A binder for this phage tail assembly chaperone-like domain-containing protein faces a chemically mixed site. A strand and its adjoining loop offer backbone hydrogen-bonding groups, while nearby helices set nonpolar side chains among charged ones.

The target sequence is: MARYKTVATPDGQTNVEIVGDELAALEASEAAYEAGRVDRAMAVMRDQRNKKLAECDWWSCSDSPTMTDEQTTYRQALRDLPATVPTPPVDDIDAMENWPTWPDKP

The starting binder, a 66-residue minibinder with two helices, is: SEELIRHLKNTIKVLKNLMSKLAIPIQKEKDGKKLEEDELSPPEARFQIESHSKLAAALTAKIAAQ

Here is the predicted structure of the unmutated complex.
Amino acid sequence: MARYKTVATPDGQTNVEIVGDELAALEASEAAYEAGRVDRAMAVMRDQRNKKLAECDWWSCSDSPTMTDEQTTYRQALRDLPATVPTPPVDDIDAMENWPTWPDKP
Amino acid sequence: SEELIRHLKNTIKVLKNLMSKLAIPIQKEKDGKKLEEDELSPPEARFQIESHSKLAAALTAKIAAQ
């Protein structure tokens, strides 16, 4: 399949076919992107997990009530998540939308 | 000469608008969000942005040479 890029000039916009070395570079970039899907999904999940931990960091302050068992379990589940999740099911759009299963915040 | 510069500046605006629209799927990738059916994949979007950026730079240089 021919691949095209949009070129804007003072006379308007046209589509120009991508060929040669430029096409090879685009295809290599797409292959690298496909190869990295699992790692990127893990990185996004770790970032989201860190934000969830930050939201409840105040639970462990010395001037706060002692954390409940439920709070302690939630924070530990978040810390363990990268080691406990299944491999991101990147080829299955519906499964990926339900990945990972987040622990319920108390 | 003034009219040419105006036309070149307008074209640069078009290029920047195209780049800002293409940044959407790239940001969605970083956020772990789903792409719409009419959105380019992140590698293709980055490729198109690079193409637009190079052309905008060339037009900026042409304005400076006037």

All structures and substitution effects are inferred from computational predictions, not measured. Each round alters the template, the best design so far, and substitutions always refer to the binder.

The first round combines Leu15Ala, Glu29Asp and Lys34Phe. In the template, Leu15 rests on target Ala8, Glu29 lies against target Tyr33 and forms a salt bridge with target Arg40, and Lys34 pairs with target Glu97. Predicted binding is far weaker. The variant cannot be placed reliably, so the loss of packing and charge pairing is only a possible cause.

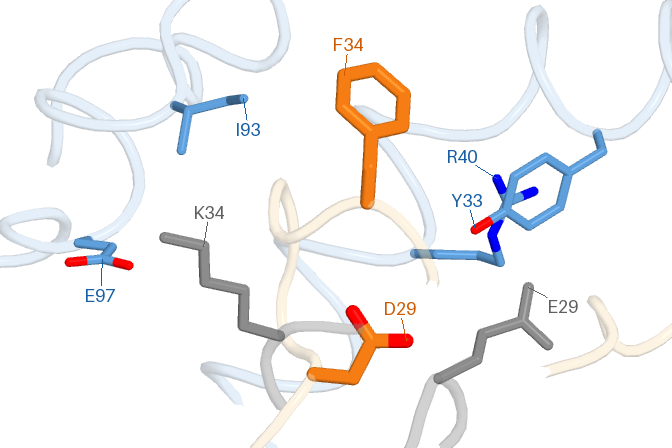
Glu29Asp and Lys34Phe are overlaid on the template's pose near target Tyr33, Arg40, Ile93 and Glu97, with old side chains gray, new ones orange and target residues blue. These views use one predicted model apiece and draw its polar contacts as dashes; the text counts only contacts that most of the models share.

Thr11Tyr, Glu29Asp and Lys30Ser come next. Thr11 sits against target Ala8 and Thr9, Glu29 pairs with target Arg40, and Lys30 grazes target Val44. This is a far poorer predicted binder. The pose shifts, and none of the new residues makes firm contact. Aspartate may be too short to reach target Arg40, though its effect is not isolated.

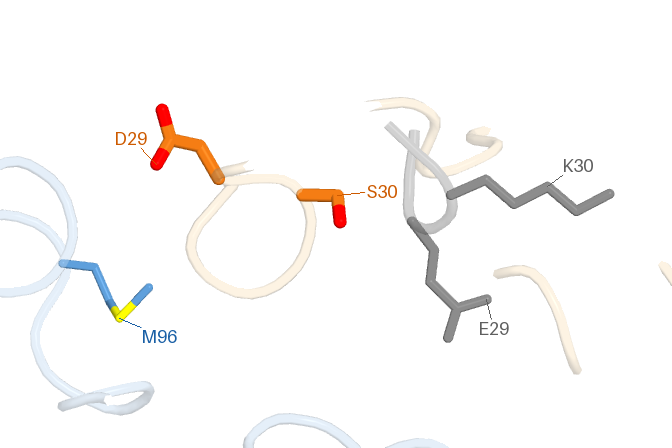
Glu29Asp and Lys30Ser appear near target Met96, with the template overlaid on the new pose.

Lys62Ala removes a second-helix lysine that has no lasting target contact. It is predicted to destabilize the complex greatly. Alanine makes no contact either, and binder Leu18 newly meets target Gln13, so the contacts do not explain the loss.

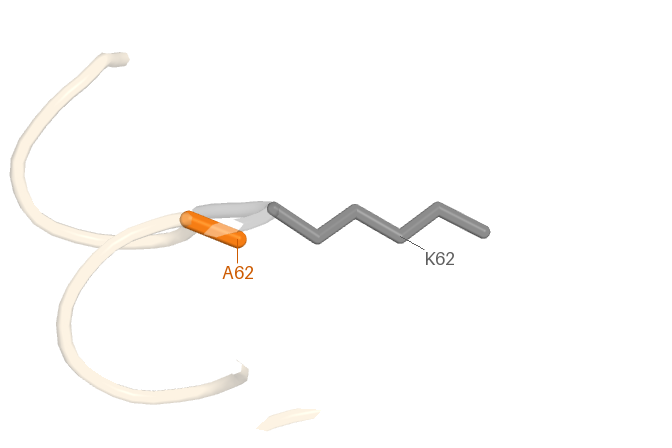
Lys62Ala is shown with no target residue nearby.

Glu44Asn replaces a glutamate that pairs with target Arg3 but lies near the like charge of target Glu30. The variant is predicted to bind worse. Asparagine settles against target Leu26 in a shifted pose, suggesting that the salt bridge is worth more than relief from repulsion.

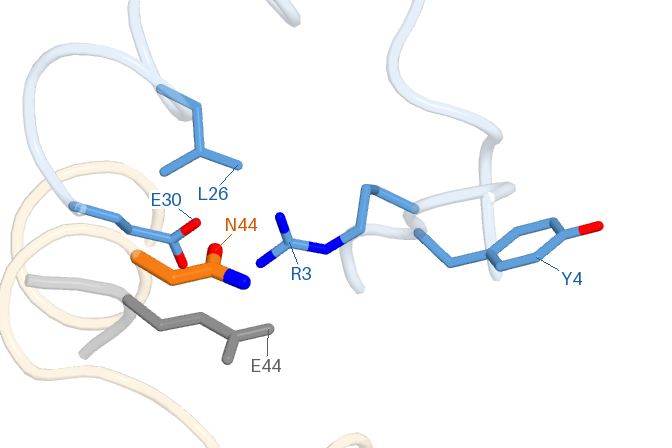
Glu44Asn is shown with target Arg3, Tyr4, Leu26 and Glu30.

Arg46Lys keeps the charge of a second-helix residue that only brushes target Tyr33. Predicted binding is much weaker. Lysine loses even that touch, but so small a contact hardly accounts for the effect.

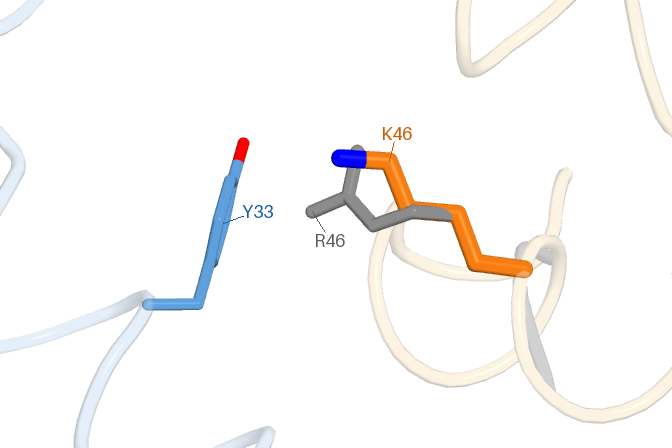
Arg46Lys is shown beside target Tyr33.

Leu15Ile reshapes the first-helix side chain resting on target Ala8. The result is a poorer predicted binder. Isoleucine makes no lasting contact, and binder Thr11 loses its packing as earlier residues of the helix engage the target loop. Branching close to the backbone may fit this arrangement less well.

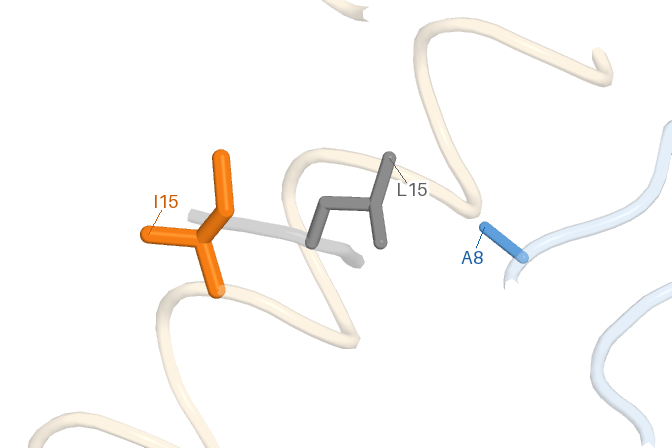
Leu15Ile is shown beside target Ala8.

The next round joins Leu15Ile with Glu29Lys and Ser51Gln. Leu15 contacts target Ala8, Glu29 contacts target Tyr33 and Arg40, and Ser51 skims target Lys5. Together they are predicted to destabilize the complex severely. Gln51 lies against target Lys5, but the pose moves and the other two positions disengage. A positive charge facing target Arg40 plausibly contributes.

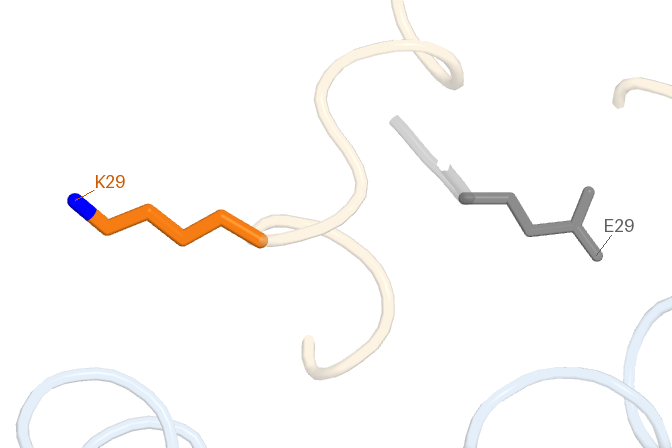
Glu29Lys is shown with the template overlaid on the new pose and no target residue nearby.

Asp31Leu, Lys34His and Ser51Trp alter, respectively, a light touch on target Val44, the salt bridge to target Glu97 and a light touch on target Lys5. The variant is predicted to bind far worse. Leu31 stays marginal, His34 meets target Ile93, and Trp51 covers target Lys5 and Val7 while hydrogen bonding to target Glu22. These gains may not repay the lost salt bridge and reduced packing by binder Thr11 and Leu15.

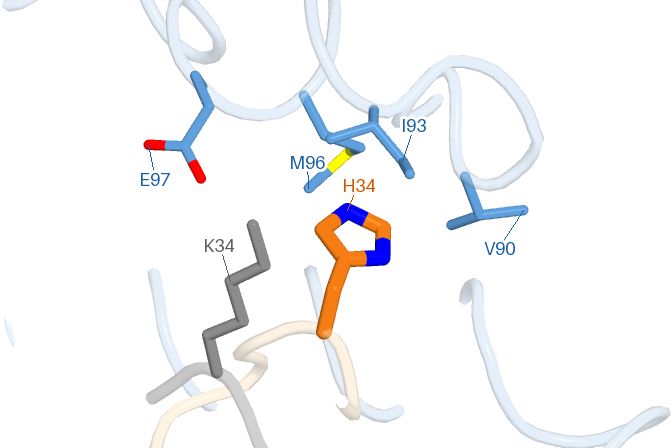
Lys34His is shown with target Val90, Ile93, Met96 and Glu97.

Pro42Val changes a residue at the start of the second helix that leans on target Tyr33. The variant is a better predicted binder and becomes the template. Valine keeps that contact, while the first helix changes its grip. Binder Thr11 and Leu15 leave target Ala8, binder Glu3 meets target Pro10, and binder Arg6 and His7 hydrogen bond to the target backbone. Similar contacts arise in poorer variants, so the benefit may lie in how valine, less constrained than proline, accommodates this arrangement.

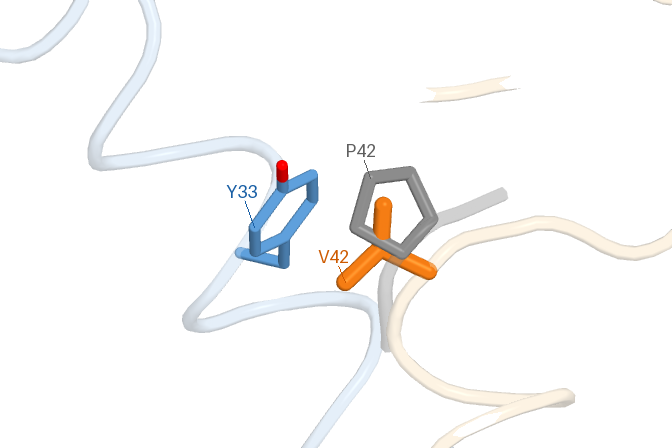
Pro42Val is shown beside target Tyr33.

Glu3Arg reverses the charge of a first-helix residue lying on target Pro10. Predicted binding is essentially unchanged, and the template stays. Arginine keeps the packing and adds a salt bridge to target Asp11, perhaps too exposed to water to matter.

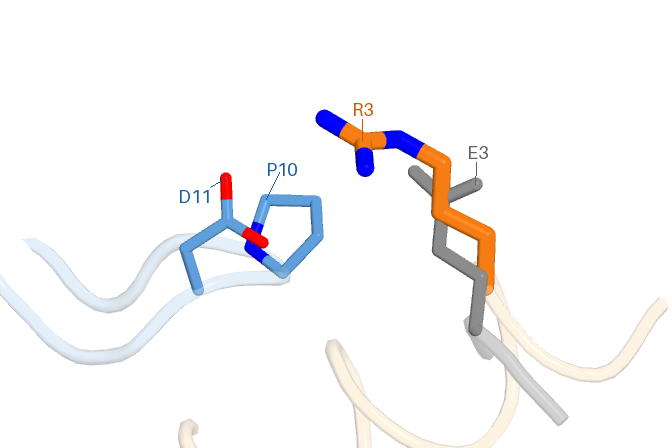
Glu3Arg is shown with target Pro10 and Asp11.

His7Val, Asn10His and Arg46Trp are tried together. His7 hydrogen bonds to the backbone of target Ala8, Asn10 to that of target Thr9 and Pro10, and Arg46 brushes target Tyr33. Predicted binding weakens. Val7 retains packing on target Thr9 and Pro10, His10 only skims the loop, and Trp46 finds no steady partner. Lost backbone hydrogen bonds are a likely factor, though no single substitution can be blamed.

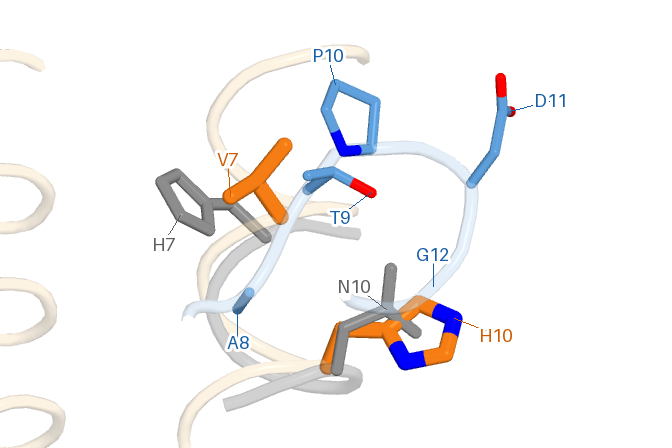
Asn10His and His7Val are shown along target Ala8 to Gly12.

Glu3Asn puts a neutral amide in place of the glutamate on target Pro10. The variant is predicted to bind about as well as the template and is not kept. Asparagine makes the same contact, which suggests that charge matters little here.

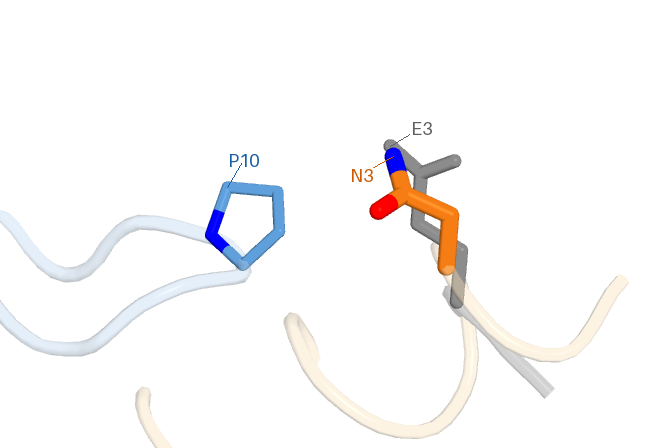
Glu3Asn is shown beside target Pro10.

Pro25Ala replaces a first-helix proline with no persistent target contact. It is predicted to stabilize the complex and is carried forward. Alanine also stays off the target, but binder Glu29, a turn away, now packs against target Tyr33 and hydrogen bonds to it. Proline lacks the amide hydrogen that helices use, so alanine may give a more regular helix that positions Glu29 better.

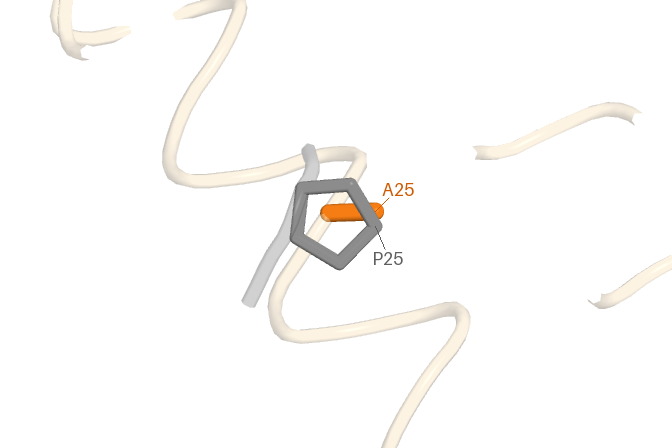
Pro25Ala is shown with no target residue nearby.

Glu3Arg returns on this template, where the glutamate still lies on target Pro10. Predicted binding holds level, and the substitution is set aside. The salt bridge to target Asp11 forms again, apparently to little effect.

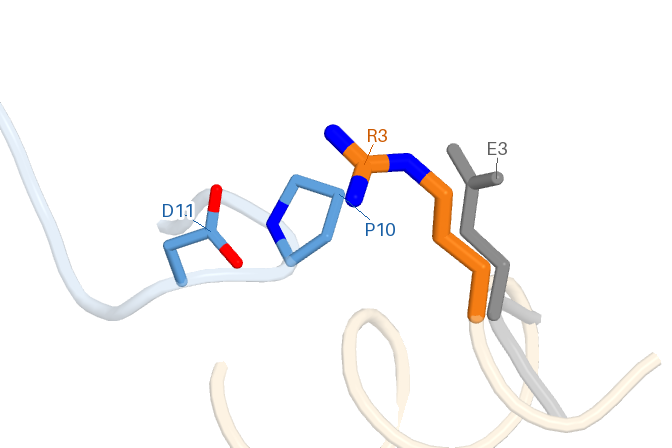
Glu3Arg is shown near target Pro10 and Asp11.

Arg6Gln, Asn10Tyr and Gln48Asn each replace a residue that hydrogen bonds to the target backbone: Arg6 at target Pro10, Asn10 at target Thr9 and Pro10, and Gln48 at target Thr6. The variant is a comparable predicted binder, so the template stands. Gln6 and Asn48 make only glancing contact, but Tyr10 spreads over target Pro10, Asp11 and Gly12, and binder Phe47 reaches target Lys5. Added packing may offset the lost bonds.

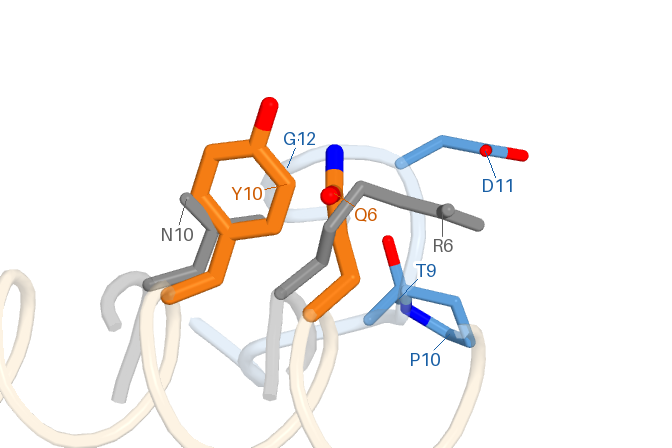
Asn10Tyr and Arg6Gln are shown along target Thr9 to Gly12.

Another round combines Glu3Arg, Lys33Glu and His52Asn. Glu3 touches target Pro10, Lys33 sits in the binder's loop without a steady partner, and His52 rests on target Ala8 while bonding to the backbone of target Thr6 and Ala8. Predicted binding is stronger, and all three enter the template. Arg3 stays on target Pro10, Glu33 remains free, and Asn52 keeps the backbone bonds as binder His7, Thr11 and Leu55 close around target Ala8. The smaller asparagine may make room for them. Glu3Arg alone is neutral, but the contributions of the other two cannot be separated.

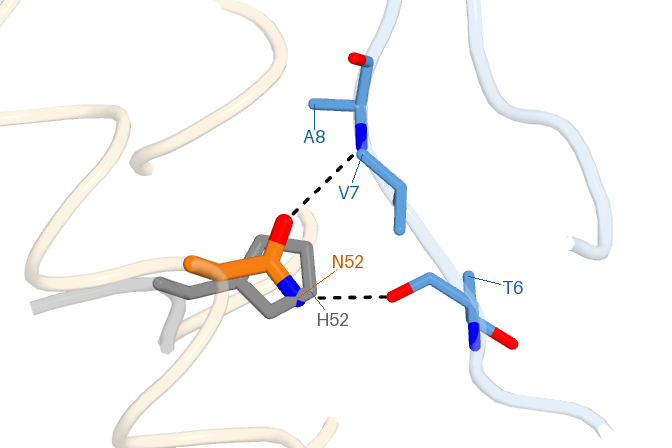
His52Asn is shown with target Thr6, Val7 and Ala8.

His7Val, now alone, replaces the histidine that bonds to the backbone of target Ala8 and lies along target Ala8 to Pro10. The variant is predicted to bind about equally well and is not adopted. Valine retains only target Pro10, and binder Asn52 loses its bond to target Ala8. New contacts from binder Val14 to target Thr6 and binder Gln48 to the backbone of target Tyr4 may compensate.

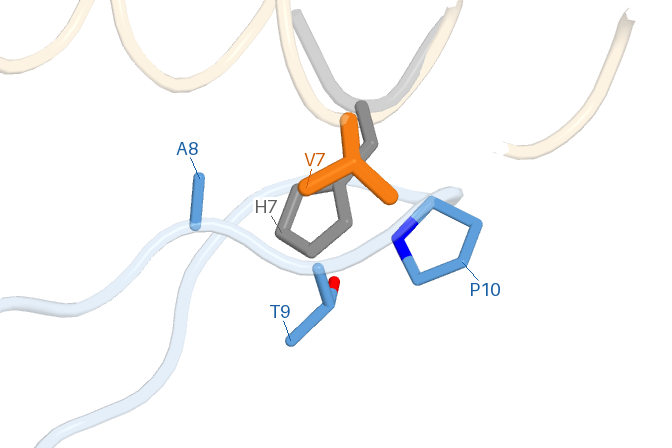
His7Val is shown with target Ala8, Thr9 and Pro10.

The best design carries Glu3Arg, Pro25Ala, Lys33Glu, Pro42Val and His52Asn, and is predicted to bind far better than the start, with a confidently modelled interface. Its sequence is: SERLIRHLKNTIKVLKNLMSKLAIAIQKEKDGEKLEEDELSVPEARFQIESNSKLAAALTAKIAAQ

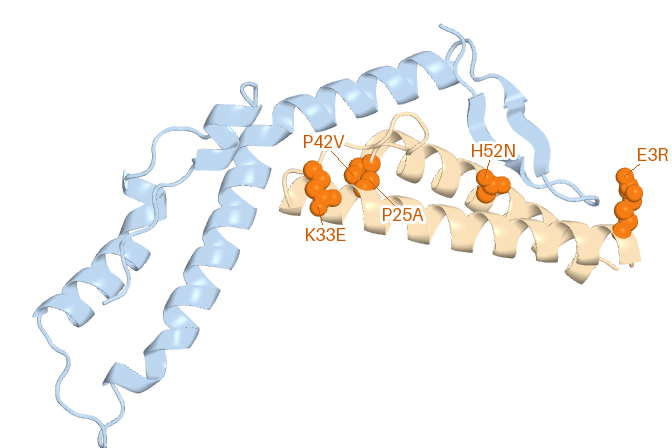
The final complex is shown with the target pale blue, the binder pale orange and the substituted side chains as orange spheres.

The predictions favor a binder that meets the target's strand and loop with polar side chains able to bond to backbone, here Arg6, His7, Asn10, Gln48 and Asn52. Some of these can be traded when other contacts replace them. Binder Thr11, Val14 and Leu55 supply packing around target Ala8, while position 3 accepts an acidic, basic or neutral residue.

On the target's helices, the favored design places binder Glu29 against target Tyr33 and Arg40, nonpolar Val42 and Pro43 on target Tyr33, and aromatic Phe47 on target Ile18 and Leu26. Nearby, acidic Glu44 pairs with target Arg3. The predictions prefer alanine at binder position 25 and valine at 42 to proline. They disfavor neutralizing Glu44, and the combinations that shorten Glu29, reverse its charge or remove Lys34. They also counsel caution at Leu15, Arg46 and Lys62, where even a conservative or noncontacting substitution weakens predicted binding of the starting design.